# Design review of a nanobody against a DksA/TraR zinc finger protein

The target was the zinc finger DksA/TraR C4-type domain-containing protein from Micrococcales.

Target sequence: MVPPEVRAALDALRRQTLERVQDLERDRSRIVDASRSSNADDEHDPEGQTIAWDREQTAALLRDARARLAEIDVASARLDGGWDGSCEVCGGPIPPGRLLARPTTARCVGCA

Starting nanobody, numbered sequentially rather than by an antibody scheme: DVQLVESGGGLVQPGGSLRLSCAASGFTSSLVSMGWFRQAPGKEREFIGGIAISVGSTYYAVSVKGRFTISRDNSKNTLYLQMNSLRPEDTAVYYCAAVRYRGRNSYERIRYWGQGTLVTVSS

Structure prediction before any mutation:
Amino acid sequence: MVPPEVRAALDALRRQTLERVQDLERDRSRIVDASRSSNADDEHDPEGQTIAWDREQTAALLRDARARLAEIDVASARLDGGWDGSCEVCGGPIPPGRLLARPTTARCVGCA
Amino acid sequence: DVQLVESGGGLVQPGGSLRLSCAASGFTSSLVSMGWFRQAPGKEREFIGGIAISVGSTYYAVSVKGRFTISRDNSKNTLYLQMNSLRPEDTAVYYCAAVRYRGRNSYERIRYWGQGTLVTVSS
């Protein structure tokens, strides 16, 4: 039911997502350092407002990437448990093409 | 190349509401975030908030939290700013902005800006 290629896709996606988390963490560190250089006396500075946007954007992107990593781990654990590729909502089979395109899904198109 | 066009600005009474729209066109699939800034006469441009496109997470500046709501219609590539409980100090030109990374292996930000839409809050 679940193609063997789905685990390979999850492993690749996990590596990619972990690299993204690490890169965003480094980017956050650069933004923190830039904020210290700007300090409170620069709050009228247009660059300071761009730094604020970068800080909030990076925090949001990190939250999203970490949530994605957790989704990948859940999907891998589902395969480890012998999941047969049945939709978690309706119980119908999820097409193999959908599983390959969206390796973390547990829902068919109709229930997504 | 991304183009952003704001609309929905105008004159509104204190306590009123207004919804701004930002239509994005061009290579919008590469965008990682969109957001709103404003600039009042004689003041510096102020960050309002934004949205991370991949999962729709929103974030806001402290000055507007609770009064403004950012949302996005993925099917129309349109960013919205819902402004409630408007005050005279919200009078400004409101700018839509978008961000992509320069390349797959680069985290250098490339920013796109709209031309702005004027919001006037007056008695």

All structures and binding effects described here were computed, and none was measured.

## The loops facing target L61

The first variant changed A to R at position 52, in the nanobody's CDR2, and predicted binding was greatly reduced. A52 had rested against target L61, whereas the arginine variant could not be placed reliably on the target. A long, charged side chain probably suited this nonpolar spot poorly. The starting design remained the template.

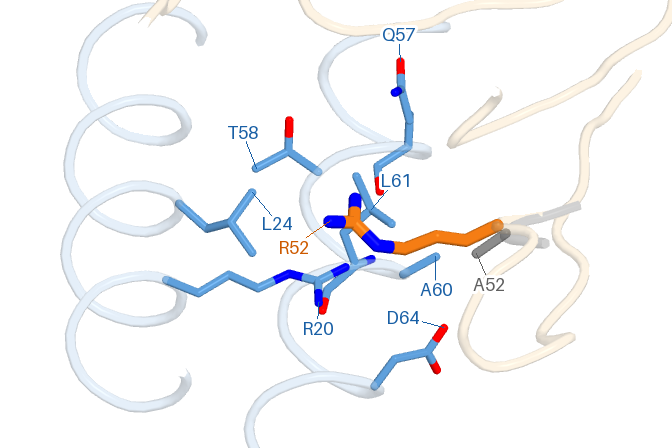
A to R at position 52, overlaid on the earlier pose, with the old side chain in gray, the new one in orange and target residues, including A60, L61 and D64, in blue. Each close-up shows one of several predicted models, with close polar atoms joined by dashes; the description keeps to bonds found in a majority of the models.

Changing Y to F at position 101, in CDR3, improved predicted binding. The tyrosine had only grazed target L24, Q57 and L61, while the phenylalanine settled against L61. Removing the hydroxyl may have let the ring approach the leucine without burying a polar group. This variant became the template.

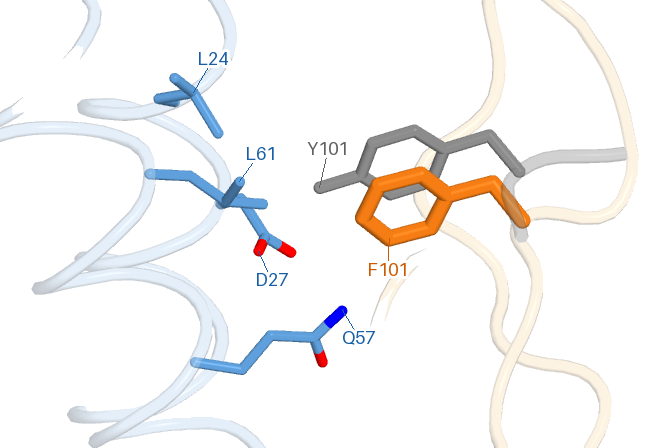
Y to F at position 101, with target L24, D27, Q57 and L61.

A variant with F to V at position 101 was predicted to bind far more weakly. In place of a complex with the ring against target L61, it gave no dependable binding arrangement. Valine is also hydrophobic but is short and branched, which suggested that the position needed reach or a flat surface as well. F101 was kept.

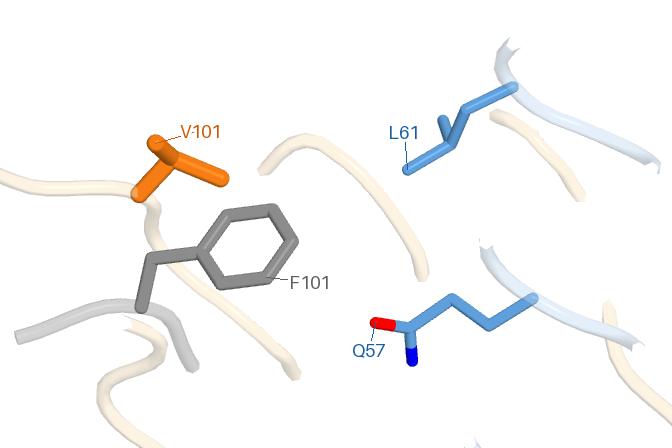
F to V at position 101, with target Q57 and L61.

## The target helix from W53 to D64

With G to S at position 35, in CDR1, predicted binding fell sharply. The glycine had made only glancing contact with target W53, and the serine variant had no trustworthy docked structure. Glycine's lack of a side chain may have left room for the bulky tryptophan, room that even serine would intrude on. The template kept G35.

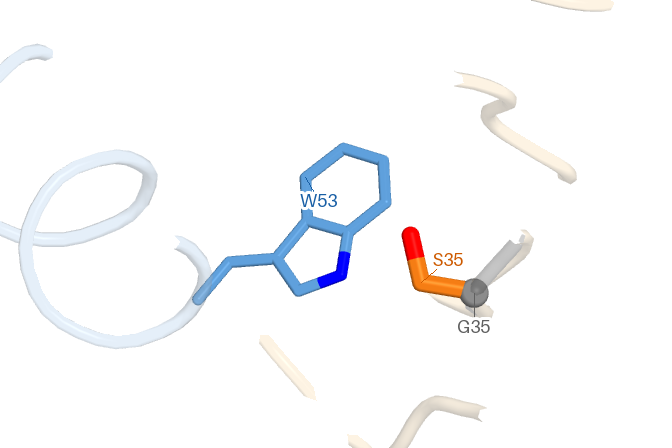
G to S at position 35, overlaid on the earlier pose, with target W53.

The next variant, Y to N at position 59 in CDR2, was predicted to bind much more weakly. Y59 had hydrogen-bonded to target W53 and lain across W53, E56 and Q57. With asparagine, the nanobody's placement became uncertain. An amide can form hydrogen bonds, but it probably could not cover the helix as the aromatic ring had, and the change was dropped.

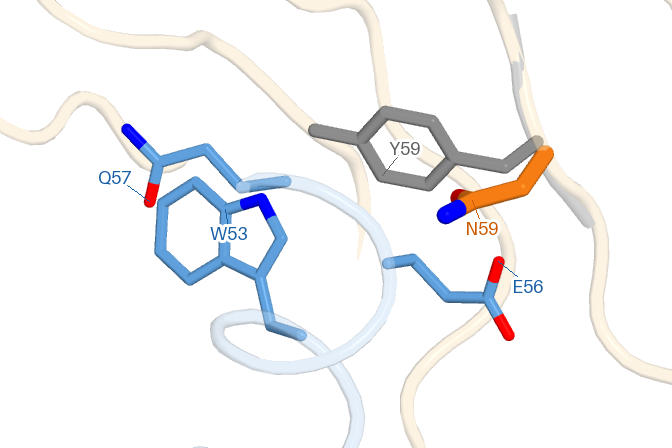
Y to N at position 59, with target W53, E56 and Q57.

Predicted binding improved with A to I at position 52. In this template the alanine only brushed target A60, whereas isoleucine fitted against A60 and L61. Nearby, binder S57 regained a hydrogen bond to target D64 that had been present in the starting design. The larger hydrocarbon side chain appeared to fill a nonpolar gap without arginine's length or charge. I52 joined F101 in the template.

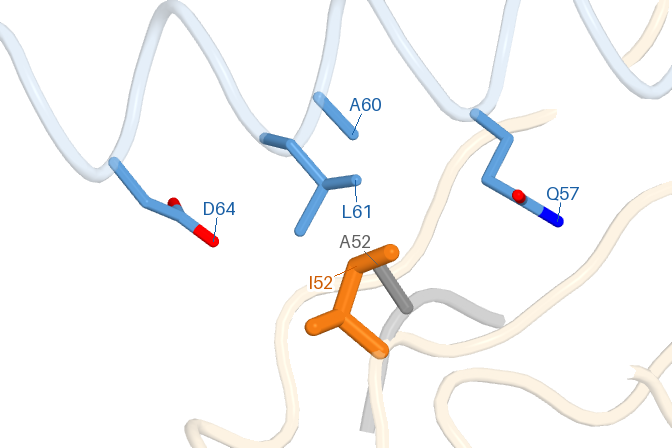
A to I at position 52, with target Q57, A60, L61 and D64.

## Target W53 and the neighboring acidic patch

Changing Y to G at position 107, in CDR3, left predicted binding essentially unchanged. The tyrosine had lain along target D23, D27 and R30, and glycine retained only a faint contact with R30. The lost contacts alone did not explain this tolerance, although a ring lying on charged side chains may contribute little. The template retained Y107.

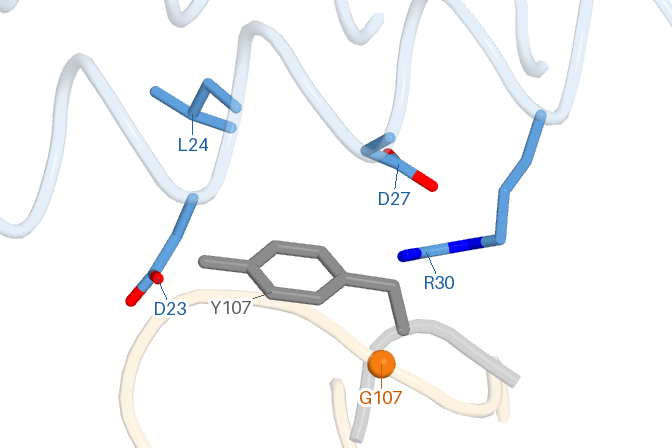
Y to G at position 107, with target D23, L24, D27 and R30.

In the same loop, R to Y at position 109 greatly reduced predicted binding. R109 had formed salt bridges with target D27 and D54 and hydrogen bonds to Q57 and T58. Tyrosine preserved the hydrogen bonding and still leaned on D54, but could not pair charges with the aspartates. Binder Y107 also lost its contact with target D23, while binder S33 gained a hydrogen bond to target Q57. Since so much else survived, the missing positive charge was the likeliest cause. R109 stayed.

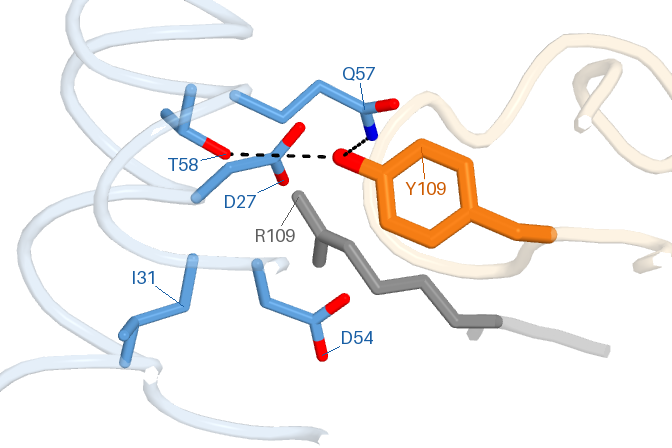
R to Y at position 109, with target D27, D54, Q57 and T58.

The variant carrying G to R at position 35 was predicted to bind far more weakly. Glycine had sat at the very edge of contact with target W53, and no credible complex emerged with arginine. Together with the serine result, this suggested a space too tight for either a small or a large side chain. G35 was again retained.

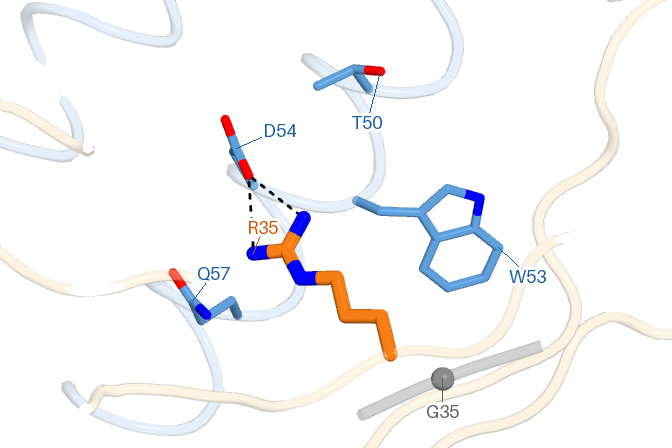
G to R at position 35, with target T50, W53, D54 and Q57.

Predicted binding was reduced by R to V at position 111, in CDR3. The arginine had stretched along target T50 and W53 and formed a salt bridge with D54, whereas valine scarcely reached W53. Other contacts shifted too: binder R109 lost its salt bridge to target D27, and binder Y107 came away from target D23. In exchange, binder R104 formed a salt bridge with target D23, the backbone of binder S106 hydrogen-bonded to target D27, and binder S33 hydrogen-bonded to target Q57. These gains apparently did not replace arginine's length and charge, and the change was not kept.

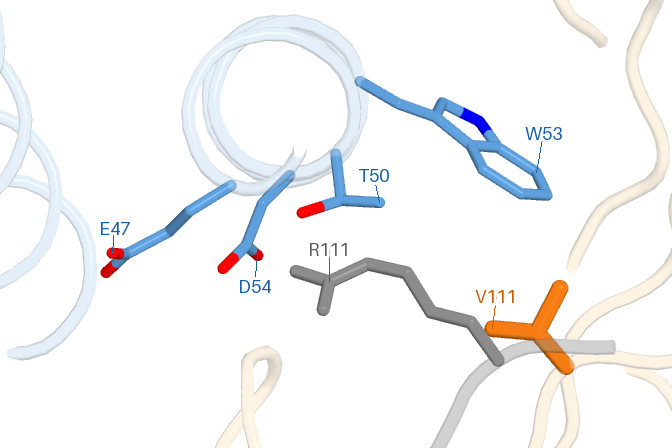
R to V at position 111, with target T50, W53 and D54.

## Around target Q57 and D64

A change of F to H at position 101 reduced predicted binding. In this template's model the phenylalanine touched target Q57 and L61 only lightly, and histidine added a hydrogen bond to Q57, so the contacts did not account for the result. Read alongside tyrosine and valine, it suggested a preference for a side chain that was both aromatic and nonpolar. F101 remained.

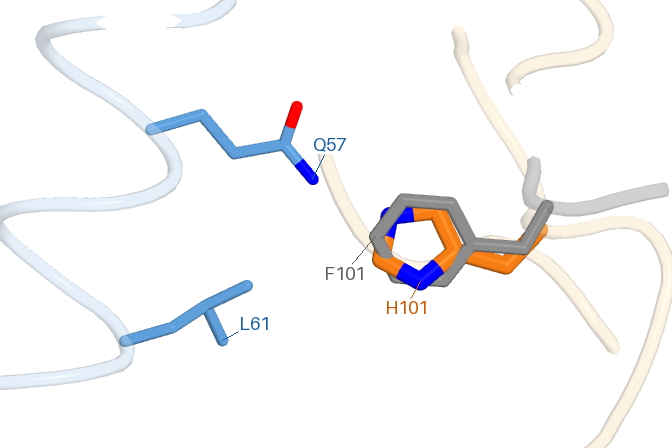
F to H at position 101, with target Q57 and L61.

With V to T at position 55, in CDR2, the nanobody was predicted to bind more tightly. Valine had pressed against target D64, offering only hydrocarbon to an acidic residue. Threonine, nearly the same shape, held that contact and added a hydrogen bond to D64. Giving the aspartate a polar partner without adding bulk probably explained the gain. T55 was carried forward with I52 and F101.

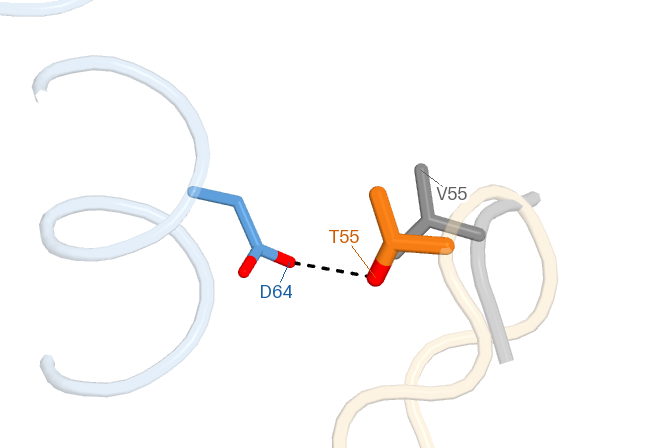
V to T at position 55, with target D64.

A large drop in predicted binding followed I to R at position 52. Isoleucine had covered target A60 and L61, and arginine once more left the binding mode unresolved. The same result in different templates supported the inference that this patch suited a moderately sized hydrophobic residue. I52 was kept.

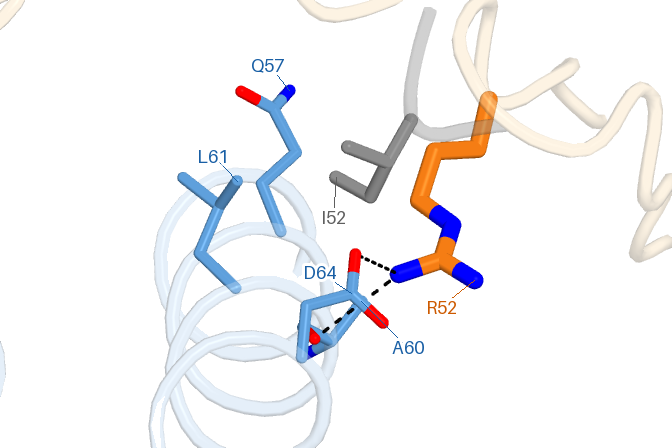
I to R at position 52, with target Q57, A60, L61 and D64.

In CDR1, S to Y at position 33 greatly reduced predicted binding. The small serine had fitted against target Q57, while the tyrosine variant found no convincing position on the target. Crowding by the ring was a plausible cause, though there was no reliable structure to confirm it. The template kept S33.

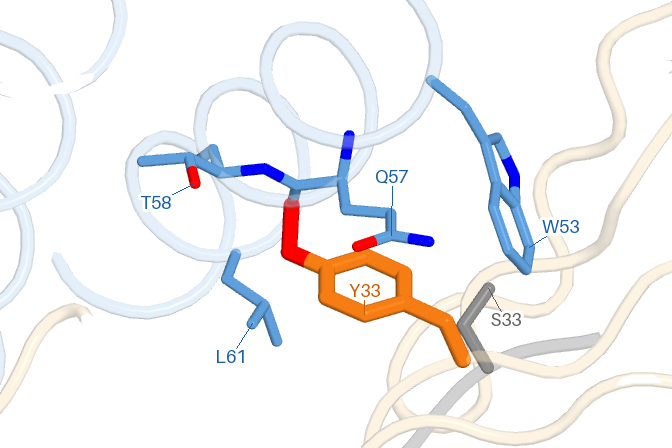
S to Y at position 33, with target W53, Q57, T58 and L61.

The variant with V to F at position 99, in CDR3, was predicted to bind much more weakly. Valine had sat against target W53, and phenylalanine maintained that contact while also reaching Q57. The contacts therefore gave no clear reason for the loss. The larger ring may have strained an already close fit around the tryptophan. V99 stayed in place.

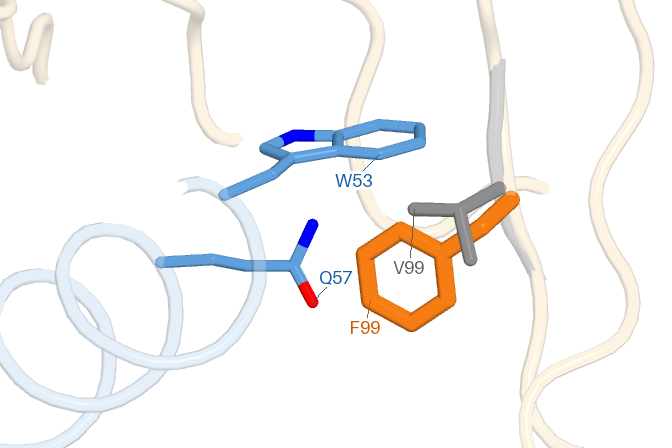
V to F at position 99, with target W53 and Q57.

Changing S to I at position 57, in CDR2, reduced predicted binding. The serine had hydrogen-bonded to target D64, which isoleucine could only rest against. Hydrogen bonds from binder T55 to target D64 and from binder Y59 to target Q57 also disappeared, as did the packing of binder E44 against target Q49. As at position 55, the aspartate seemed to prefer a hydroxyl neighbor to a hydrocarbon. The change was set aside.

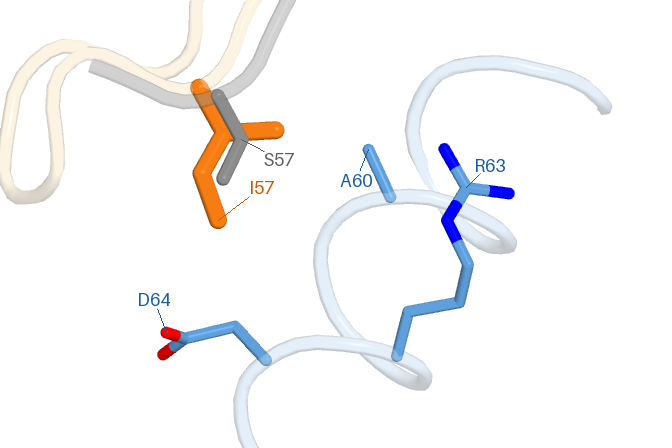
S to I at position 57, with target A60, R63 and D64.

## The interface as a whole

The best design combined A to I at position 52, V to T at position 55 and Y to F at position 101. It was predicted to bind far more tightly than the starting nanobody, and its interface was modelled with moderate confidence.

Final sequence: DVQLVESGGGLVQPGGSLRLSCAASGFTSSLVSMGWFRQAPGKEREFIGGIIISTGSTYYAVSVKGRFTISRDNSKNTLYLQMNSLRPEDTAVYYCAAVRFRGRNSYERIRYWGQGTLVTVSS

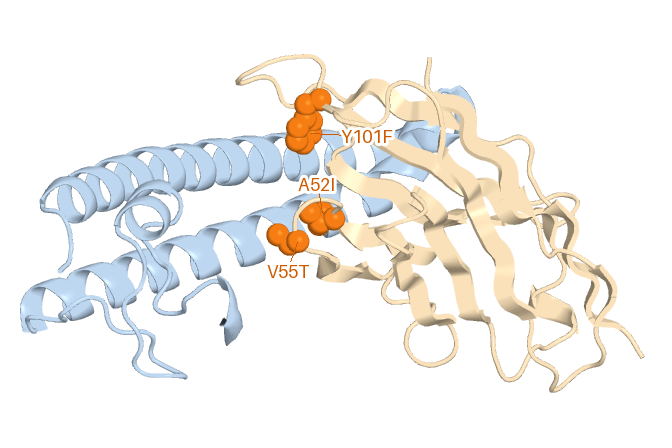
The final complex, with the target in pale blue, the nanobody in pale orange and the side chains that differ from the start as orange spheres.

The predictions favored a binder that enclosed target W53 without crowding it. Binder F37, F47, Y59, A97, V99, R111 and W113 surrounded that residue, although only Y59, V99 and R111 among them were varied. The preferred arrangement had a broad tyrosine at 59, a compact valine at 99 and glycine at 35, with a small serine at 33 against target Q57. Beside it, the predictions favored arginine at binder position 109 for target D27 and D54, and at 111 for D54.

Farther along the helix, target A60 and L61 were best matched by nonpolar side chains, with isoleucine at binder position 52 and phenylalanine at 101. Target D64 was best matched by small hydroxyl-bearing residues at binder positions 55 and 57. Position 107 tolerated the loss of its side chain.

In the binder, the predictions argued against added bulk at 33, 35 or 99, arginine at 52, loss of the ring at 59, a short or more polar residue at 101, hydrocarbon side chains at 55 or 57, and loss of the positive charge at 109 or 111.